# Mutating a minibinder against a YCII-related domain

Target, a YCII-related domain-containing protein from Pleosporales (possibly one domain of it): MATGSAPLQEWLVIIPDHVGALNKRLAARPKHLEGLKKDREDLWLWGGAMLEEPIEPGSTDPPKMKGSAMLIGAKTKEEVIERVKKDVYVDEGVWDLEKIQIIPFKSALRKAL

Starting minibinder, 81 residues: SEQEEEIEELEEIFSGKEEAGRKLIEALRRSGSPGKRRKLRDYIEWIIDDLRVLAELAAENGAPELEERIRRFIEELEAAQ

Modelled complex:
């Protein structure tokens, strides 16, 4: 049995944006998404933008984004940190890594709205 | 002014998204693989989501001509899928 194939662990990752980073986030998002495309298929299990306010039914005003939350498949916390640190959102001043939370997670339910 | 500087920044951001969106449409037209086409459509939808936010920012900053250009491009992306 190859021990180098240890099972992936789930990691809940919450990263607030720097104050005032919305324009930087919008500008950098194509490069951010391109980076996700190059990652292994089981790294990004789900993810999305944290919002300043809930989406209102029937509203034409989109909520402003204020950060990211995602579920990452990785063998160790160090692997998660390594991938997050090299994301374009760090270099472009979007993610505030001083406020990152990385929490081991065990999914029980996953449903789309 | 501060508002004029914001509008210029929004225009620069829109220009980058317009370029990215057109490249994705071209890639979608050339792809025959169902899996690759699904991934390309996901990326186009992400650009559309960003464009909707950008259009609202243009409106908030008193740039209705920019807002209209952005919303027309959203329609173009939706039609190309």
């Amino acid at each position: 049995m190859a021990t180098g194939s240890a099972p992936l662990q789930e990691w809940l990752v919450i990263i607030p944006d720097h104050v005032g980073a919305l324009n930087k986030r919008l500008a950098a998002r194509p490069k951010h998404l391109e980076g996700l495309k190059k990652d292994r298929e089981d790294l990004w299990l789900w993810g999305g933008a944290m919002l300043e306010e809930p989406i209102e039914p029937g509203s034409t005003d989109p909520p402003k984004m204020k950060g990211s939350a995602m579920l990452i498949g990785a063998k160790t916390k160090e692997e998660v940190i390594e991938r997050v640190k090299k994301d374009v959102y760090v270099d472009e001043g979007v993610w505030d890594l001083e406020k990152i939370q990385i929490i081991p997670f065990k999914s029980a339910l996953r449903k789309a709205l | 002014s501060e508002q004029e500087e914001e509008i210029e920044e929004l225009e620069e951001i829109f220009s980058g998204k317009e370029e990215a969106g057109r490249k994705l449409i071209e890639a979608l037209r050339r792809s025959g693989s169902p899996g690759k086409r699904r991934k390309l459509r996901d990326y186009i939808e992400w650009i559309i989501d960003d464009l909707r936010v950008l259009a609202e920012l243009a409106a908030e900053n008193g740039a209705p001509e920019l807002e209209e250009r952005i919303r027309r491009f959203i329609e173009e992306l939706e039609a190309a899928q």

The site has two parts. A helical stretch of the target presents nonpolar Leu22, Leu26, Ala27, Pro30 and Leu33 among polar Asn23, Arg29, Glu34 and Lys37, and a loop contributes Ser59 through Met65. The binder faces the site with its first two helices.

All structures and binding outcomes here come from computed models of the complex, not from measurement. Each variant is made from the template, meaning the best design so far, and compared with it.

## 1. L10Q and L54Q

Q: Binder Leu10, on helix 1, grazes target Asn23, and Leu54, on helix 2, grazes target Leu26. What happens when both become glutamine?

A: The variant ranks far worse, and no reliable binding pose emerges. With so little target contact to lose, the cost may come from weakening the binder's own hydrophobic packing, though the two mutations cannot be separated.

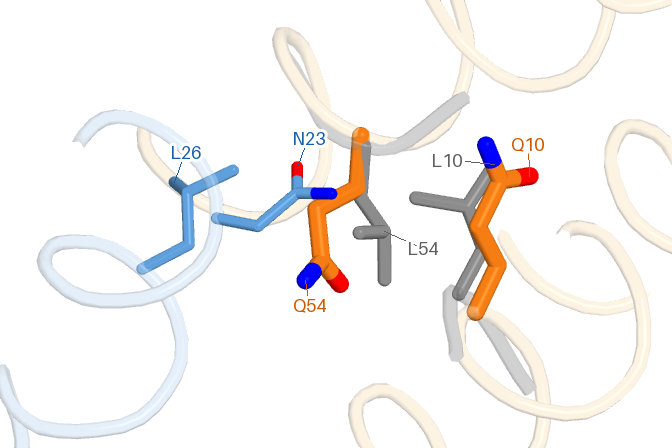
L10Q and L54Q overlaid on the template's pose, with old side chains gray, new ones orange, and target Asn23 and Leu26 blue. In every panel, a dashed line is a polar contact in that particular model; the text counts only contacts that most of the models share.

## 2. E9H

Q: On helix 1, binder Glu9 rests against target Asn23. How does histidine fare there?

A: It is predicted to diminish binding sharply, leaving the binder's placement uncertain. Glutamate's charge or greater helix propensity may matter, but its contact alone does not explain so large an effect.

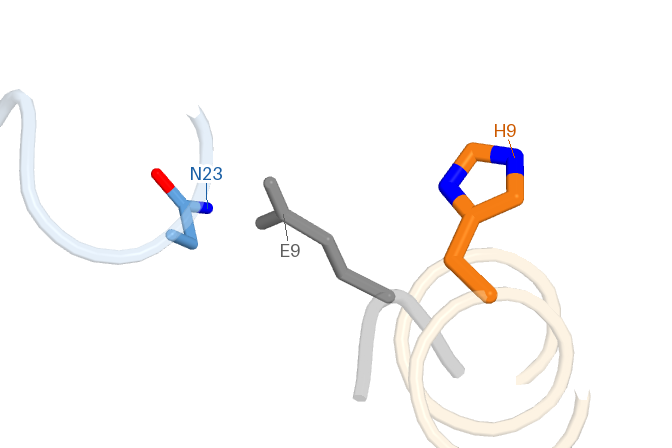
E9H beside target Asn23.

## 3. D50F and E56R

Q: On helix 2, binder Asp50 lies against target Leu26 and forms a salt bridge with Arg29. Binder Glu56 touches target Pro62 and the like-charged Asp61. What do phenylalanine and arginine do in their places?

A: The pair underperforms badly in silico, and the complex cannot be modelled with confidence. Arginine should suit Asp61, so trading the salt bridge for a bulky ring is the likelier cause, although it is not tested alone.

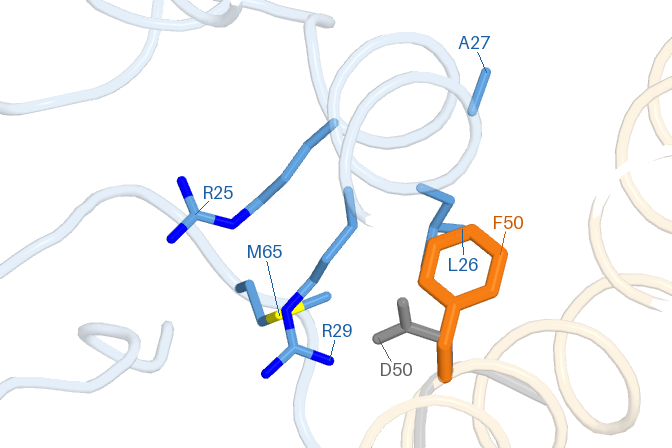
D50F overlaid on the template's pose, near target Leu26, Arg29 and Met65.

## 4. E60Y

Q: Binder Glu60, on helix 2, makes a salt bridge with Lys64 in the target's loop. What follows if it becomes tyrosine?

A: This variant ranks far worse and has no dependable pose. A neutral ring cannot keep the charge pair, but whether that loss or the added bulk is responsible remains unclear.

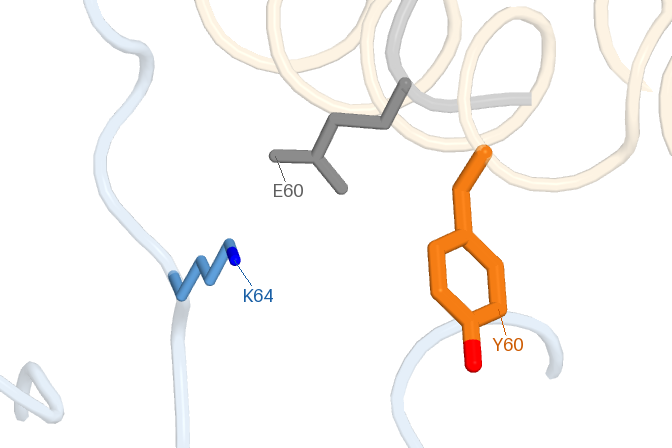
E60Y beside target Lys64.

## 5. E6R and E9T

Q: Target Asn23 forms a hydrogen bond with binder Glu6 and also touches binder Glu9. How do arginine and threonine compare with these helix 1 acids?

A: Predicted binding falls steeply, with no trustworthy placement, so the starting design remains the template. As with E9H, losing glutamate near Asn23 may be costly, and threonine is also a poor helix former.

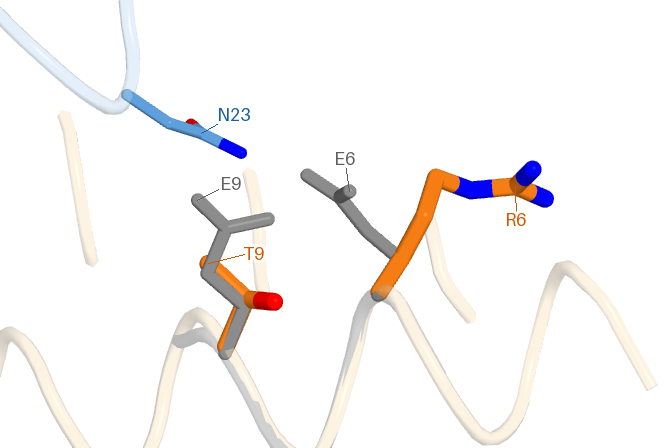
E6R and E9T overlaid on the template's pose, beside target Asn23.

## 6. K17N and E56Q

Q: Binder Lys17, on helix 1, leans on target Leu26 and hydrogen-bonds to its backbone. Binder Glu56 sits against target Asp61 and Pro62. What if both become neutral amides?

A: The pair is predicted to boost binding greatly, and the variant becomes the template. Asn17 keeps the backbone bond and meets target Pro30, while Gln56 stays on Pro62. Binder Trp46 and Val53 gain contact with target Arg29 and Pro63, respectively. Relief of repulsion at Asp61 and a better fit at Pro30 are both plausible, and neither mutation can take sole credit.

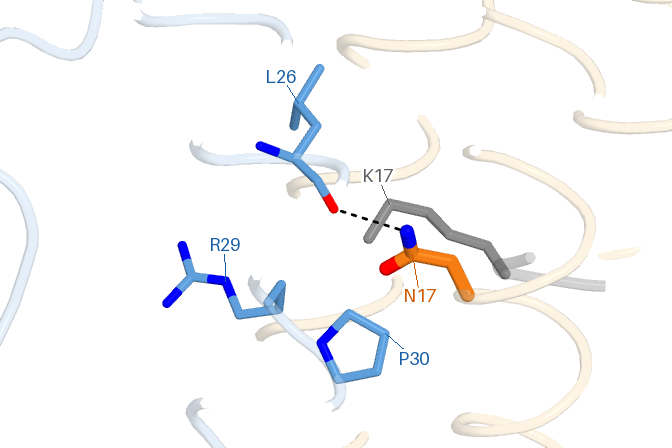
K17N with target Leu26, Arg29 and Pro30.

## 7. Y43D and D50M

Q: Binder Tyr43, on helix 2, covers target Leu33 and Lys37, while binder Asp50 pairs with target Arg29. What comes of aspartate at 43 and methionine at 50?

A: The variant ranks far worse. Asp43 makes no lasting contact, and Met50 touches target Leu26, Arg29 and Met65 without a salt bridge. The pose shifts, and binder Asn17 loses its hold on Leu26 and Pro30. Giving up both a ring and a charge pair probably unseats the binder.

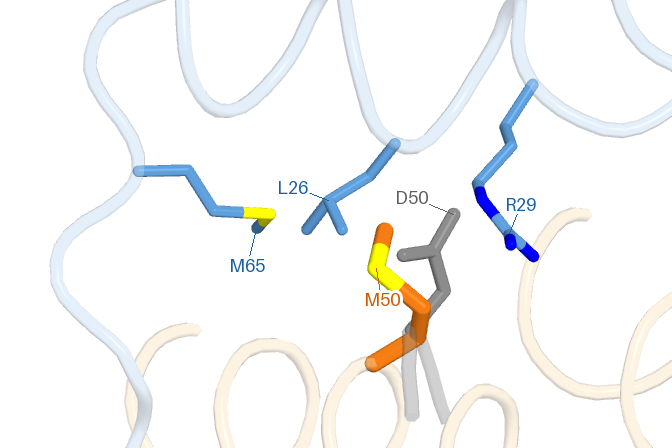
D50M with target Leu26, Arg29 and Met65.

## 8. W46Q

Q: Binder Trp46, on helix 2, spreads across target Arg29, Leu33 and Leu36. How does the smaller, polar glutamine compare?

A: It outperforms the template in silico and is carried forward. Gln46 hydrogen-bonds to Arg29. At the target's loop, binder Asp49 now reaches Pro63, and binder Arg52 reaches Thr60 and Pro62. Removing the large ring may let helix 2 settle closer to that loop.

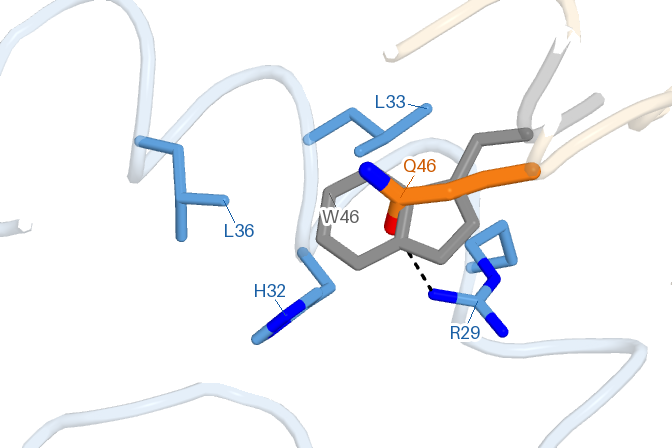
W46Q with target Arg29, His32, Leu33 and Leu36.

## 9. Y43M and D50I

Q: Binder Tyr43 now contacts target Leu33, Leu36 and Lys37, and binder Asp50 still pairs with target Arg29. What if they become the nonpolar methionine and isoleucine?

A: These mutations are predicted to diminish binding severely, and no convincing pose is found. Every replacement of Asp50 has come with a large drop, which points to its salt bridge, although each also had a partner mutation.

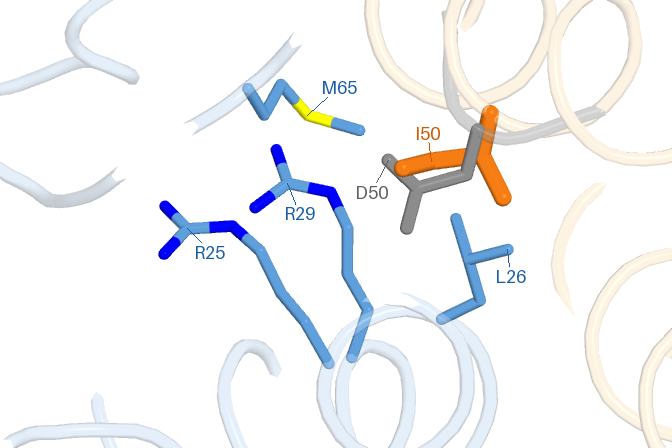
D50I with target Arg25, Leu26, Arg29 and Met65.

## 10. A20Y and Y43F

Q: Binder Ala20, on helix 1, touches only target Pro30, while binder Tyr43 lies on target Leu33, Leu36 and Lys37. What results from tyrosine at 20 and phenylalanine at 43?

A: The variant ranks better, and both mutations join the template. Tyr20 spans target Pro30, Leu33 and Glu34 and hydrogen-bonds to Glu34. Phe43 keeps only Leu33. Wider coverage of the target helix, with Leu33 now met by both rings, probably explains the joint gain.

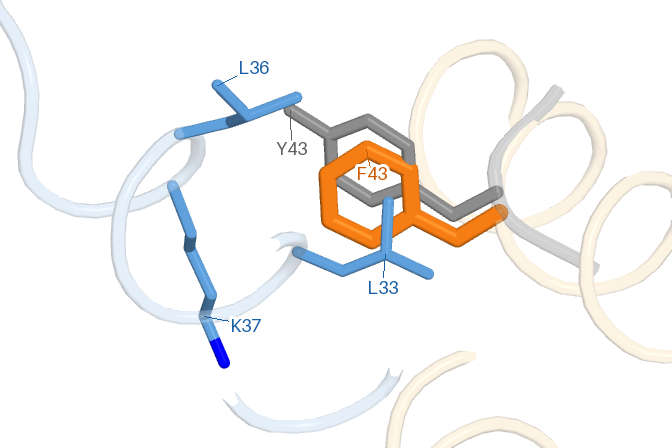
Y43F with target Leu33, Leu36 and Lys37.

## 11. L10I

Q: Binder Leu10 only brushes target Asn23. What does its isomer, isoleucine, do?

A: Predicted binding is essentially unchanged, and the template stays. Ile10 has no persistent target contact. Taken with variant 1, this suggests that the position mainly needs a hydrophobic side chain for the binder's own fold.

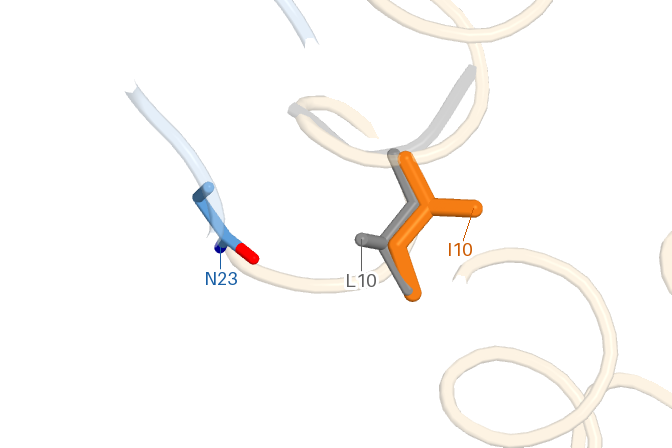
L10I near target Asn23.

## 12. Y20H and L57I

Q: Binder Tyr20 covers target Pro30, Leu33 and Glu34, while Leu57, on helix 2, skims target Leu22, Asn23 and Leu26. How do histidine and isoleucine fare?

A: They underperform in silico by a wide margin. His20 still hydrogen-bonds to Glu34 but no longer packs against it, and Ile57 settles on Leu22. At the loop, binder Asp49 and Arg52 lose target Pro63 and Thr60, while new salt bridges form to target Asp61 and Lys64. The lost packing may outweigh those bridges, and either mutation could be responsible.

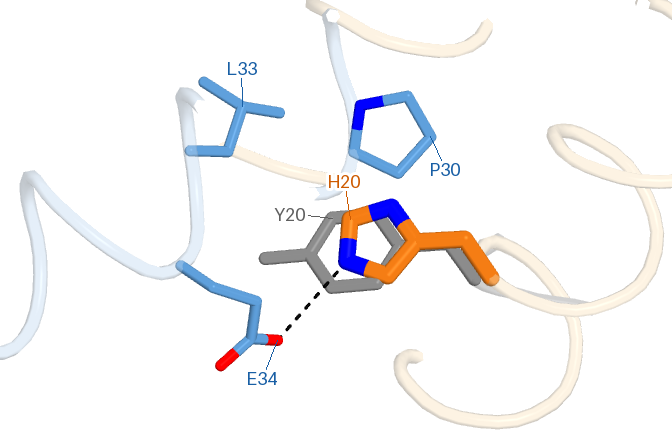
Y20H with target Pro30, Leu33 and Glu34.

## 13. I47M

Q: Binder Ile47, on helix 2, presses against target Leu33. What is the effect of the longer methionine?

A: The variant ranks worse. Met47 does not keep steady contact with the target, suggesting that compact, branched isoleucine fills the space beside Leu33 better than a flexible chain.

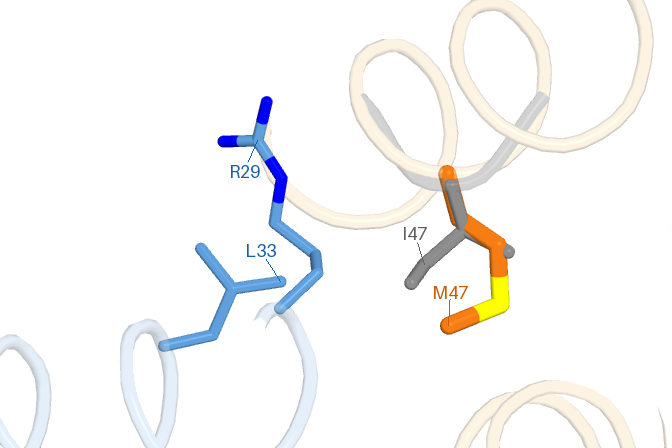
I47M with target Arg29 and Leu33.

## 14. F43W

Q: Binder Phe43 also sits on target Leu33. What happens when its ring is enlarged to tryptophan?

A: The mutation is predicted to diminish binding. Trp43 keeps Leu33 and adds target Lys37, but binder Ile47 loses Leu33. The larger ring may crowd out the same contact that variant 13 loses.

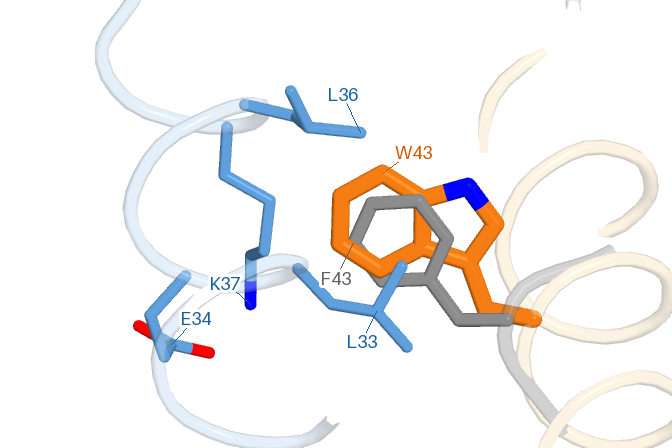
F43W with target Leu33, Glu34, Leu36 and Lys37.

## 15. Y20F and L54E

Q: Binder Tyr20 hydrogen-bonds to target Glu34, and binder Leu54 lightly touches target Leu26. What if the first loses its hydroxyl and the second becomes glutamate?

A: The variant ranks about level with the template and is not adopted. Phe20 retains target Pro30, Leu33 and Glu34 without the hydrogen bond, Glu54 rests on Leu26, and the loop contacts rearrange. The ring seems to matter more than the hydroxyl, unless the mutations offset each other.

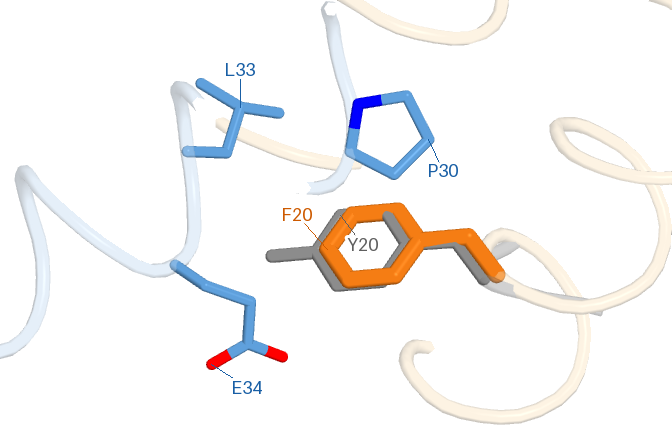
Y20F with target Pro30, Leu33 and Glu34.

## 16. N17L

Q: Binder Asn17 bonds to the backbone of target Leu26 and touches Pro30. How does leucine, similar in size but nonpolar, compare?

A: It performs about equally in silico, and Asn17 stays. Leu17 loses the hydrogen bond but keeps Pro30, so fitting against the proline may count for more than polarity.

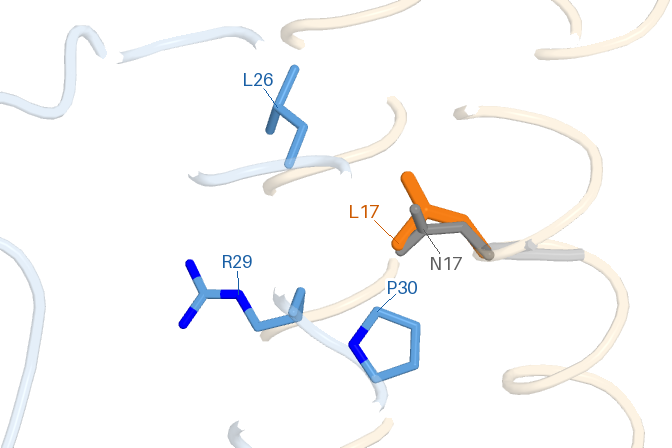
N17L with target Leu26, Arg29 and Pro30.

## 17. N17R and Y20W

Q: Binder Asn17 and Tyr20 share target Pro30 and hydrogen-bond to Leu26 and Glu34, respectively. What follows when they grow to arginine and tryptophan?

A: The pair ranks far worse. Arg17 keeps asparagine's contacts but brings positive charge close to target Arg29, and Trp20 merely grazes target Leu33. Binder Glu9 and Ile13 lose target Asn23, and binder Phe43 loses Leu33. Repulsion and an oversized ring may both contribute.

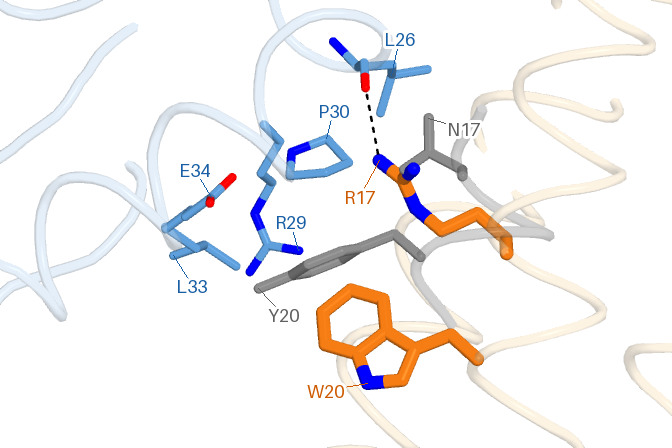
N17R and Y20W with target Leu26, Arg29, Pro30, Leu33 and Glu34.

## 18. N17M and V53M

Q: Binder Asn17 meets target Leu26 and Pro30, while Val53, on helix 2, nestles among target Leu22, Leu26, Pro62 and Pro63. What does methionine do at both positions?

A: This variant underperforms in silico. Met17 touches Leu26 but gives up Pro30 and the backbone bond. Met53 keeps valine's partners and adds target Lys64, yet binder Asp49, Arg52 and Gln56 each lose a loop interaction. Either longer chain may disturb a close fit.

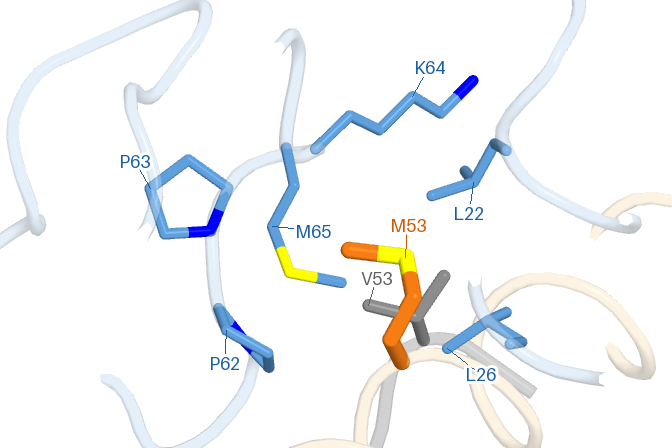
V53M with target Leu22, Leu26, Pro62, Pro63 and Lys64.

## 19. G16Y and Q46I

Q: Binder Gly16, on helix 1, scarcely reaches target Pro30, and binder Gln46 hydrogen-bonds to target Arg29. How do tyrosine and isoleucine fare?

A: Predicted binding hardly moves, so the template is kept. Tyr16 meets target Ala27, Ile46 lies against target Arg29 and Leu33, and binder Arg52 loses its backbone bond to target Thr60. Packing may substitute for the hydrogen bond at 46, although Tyr16 could mask a loss.

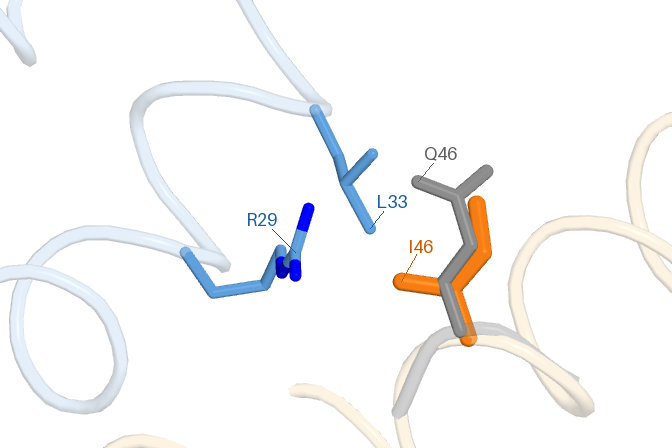
Q46I with target Arg29 and Leu33.

## The best design and what the target wants

Variant 10 is the best overall. It carries K17N, A20Y, Y43F, W46Q and E56Q, ranks far better than the start, and has a confidently predicted interface.

Final sequence: SEQEEEIEELEEIFSGNEEYGRKLIEALRRSGSPGKRRKLRDFIEQIIDDLRVLAQLAAENGAPELEERIRRFIEELEAAQ

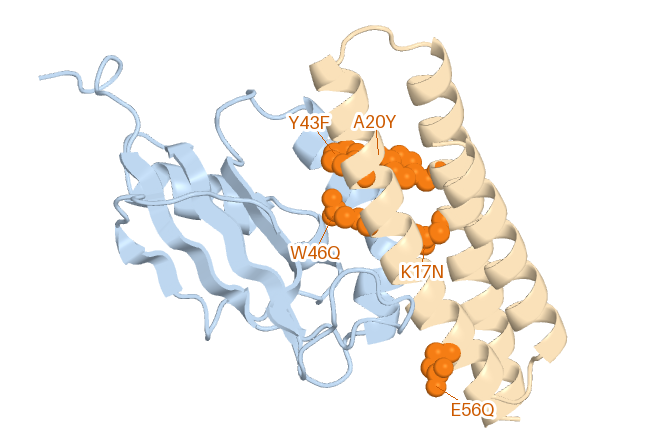
The final complex, with the target pale blue, the binder pale orange, and side chains that differ from the start as orange spheres.

Along the target helix, the predictions favor closely fitted nonpolar side chains. Binder Ile13 lies on target Leu26 and Ala27, while binder Tyr20, Phe43 and Ile47 surround target Leu33. Position 20 appears to suit tyrosine or phenylalanine, and position 17 a medium-sized neutral residue, asparagine or leucine, against target Pro30.

At target Arg29, the models favor a salt bridge from binder Asp50 and something smaller than tryptophan at 46. Toward the target's loop, they favor compact Val53 and neutral Gln56, supported by binder Asp49 and Arg52. They also favor keeping binder Glu9, Glu60 and a hydrophobic residue at 10, for reasons the contacts leave unclear.

The predictions argue against tryptophan at 43 and methionine at 47. Paired mutations also caution against replacing Asp50, placing histidine or tryptophan at 20, and bringing positive charge near target Arg29. Extra salt bridges to the loop bring no predicted gain in variants that also lose existing packing.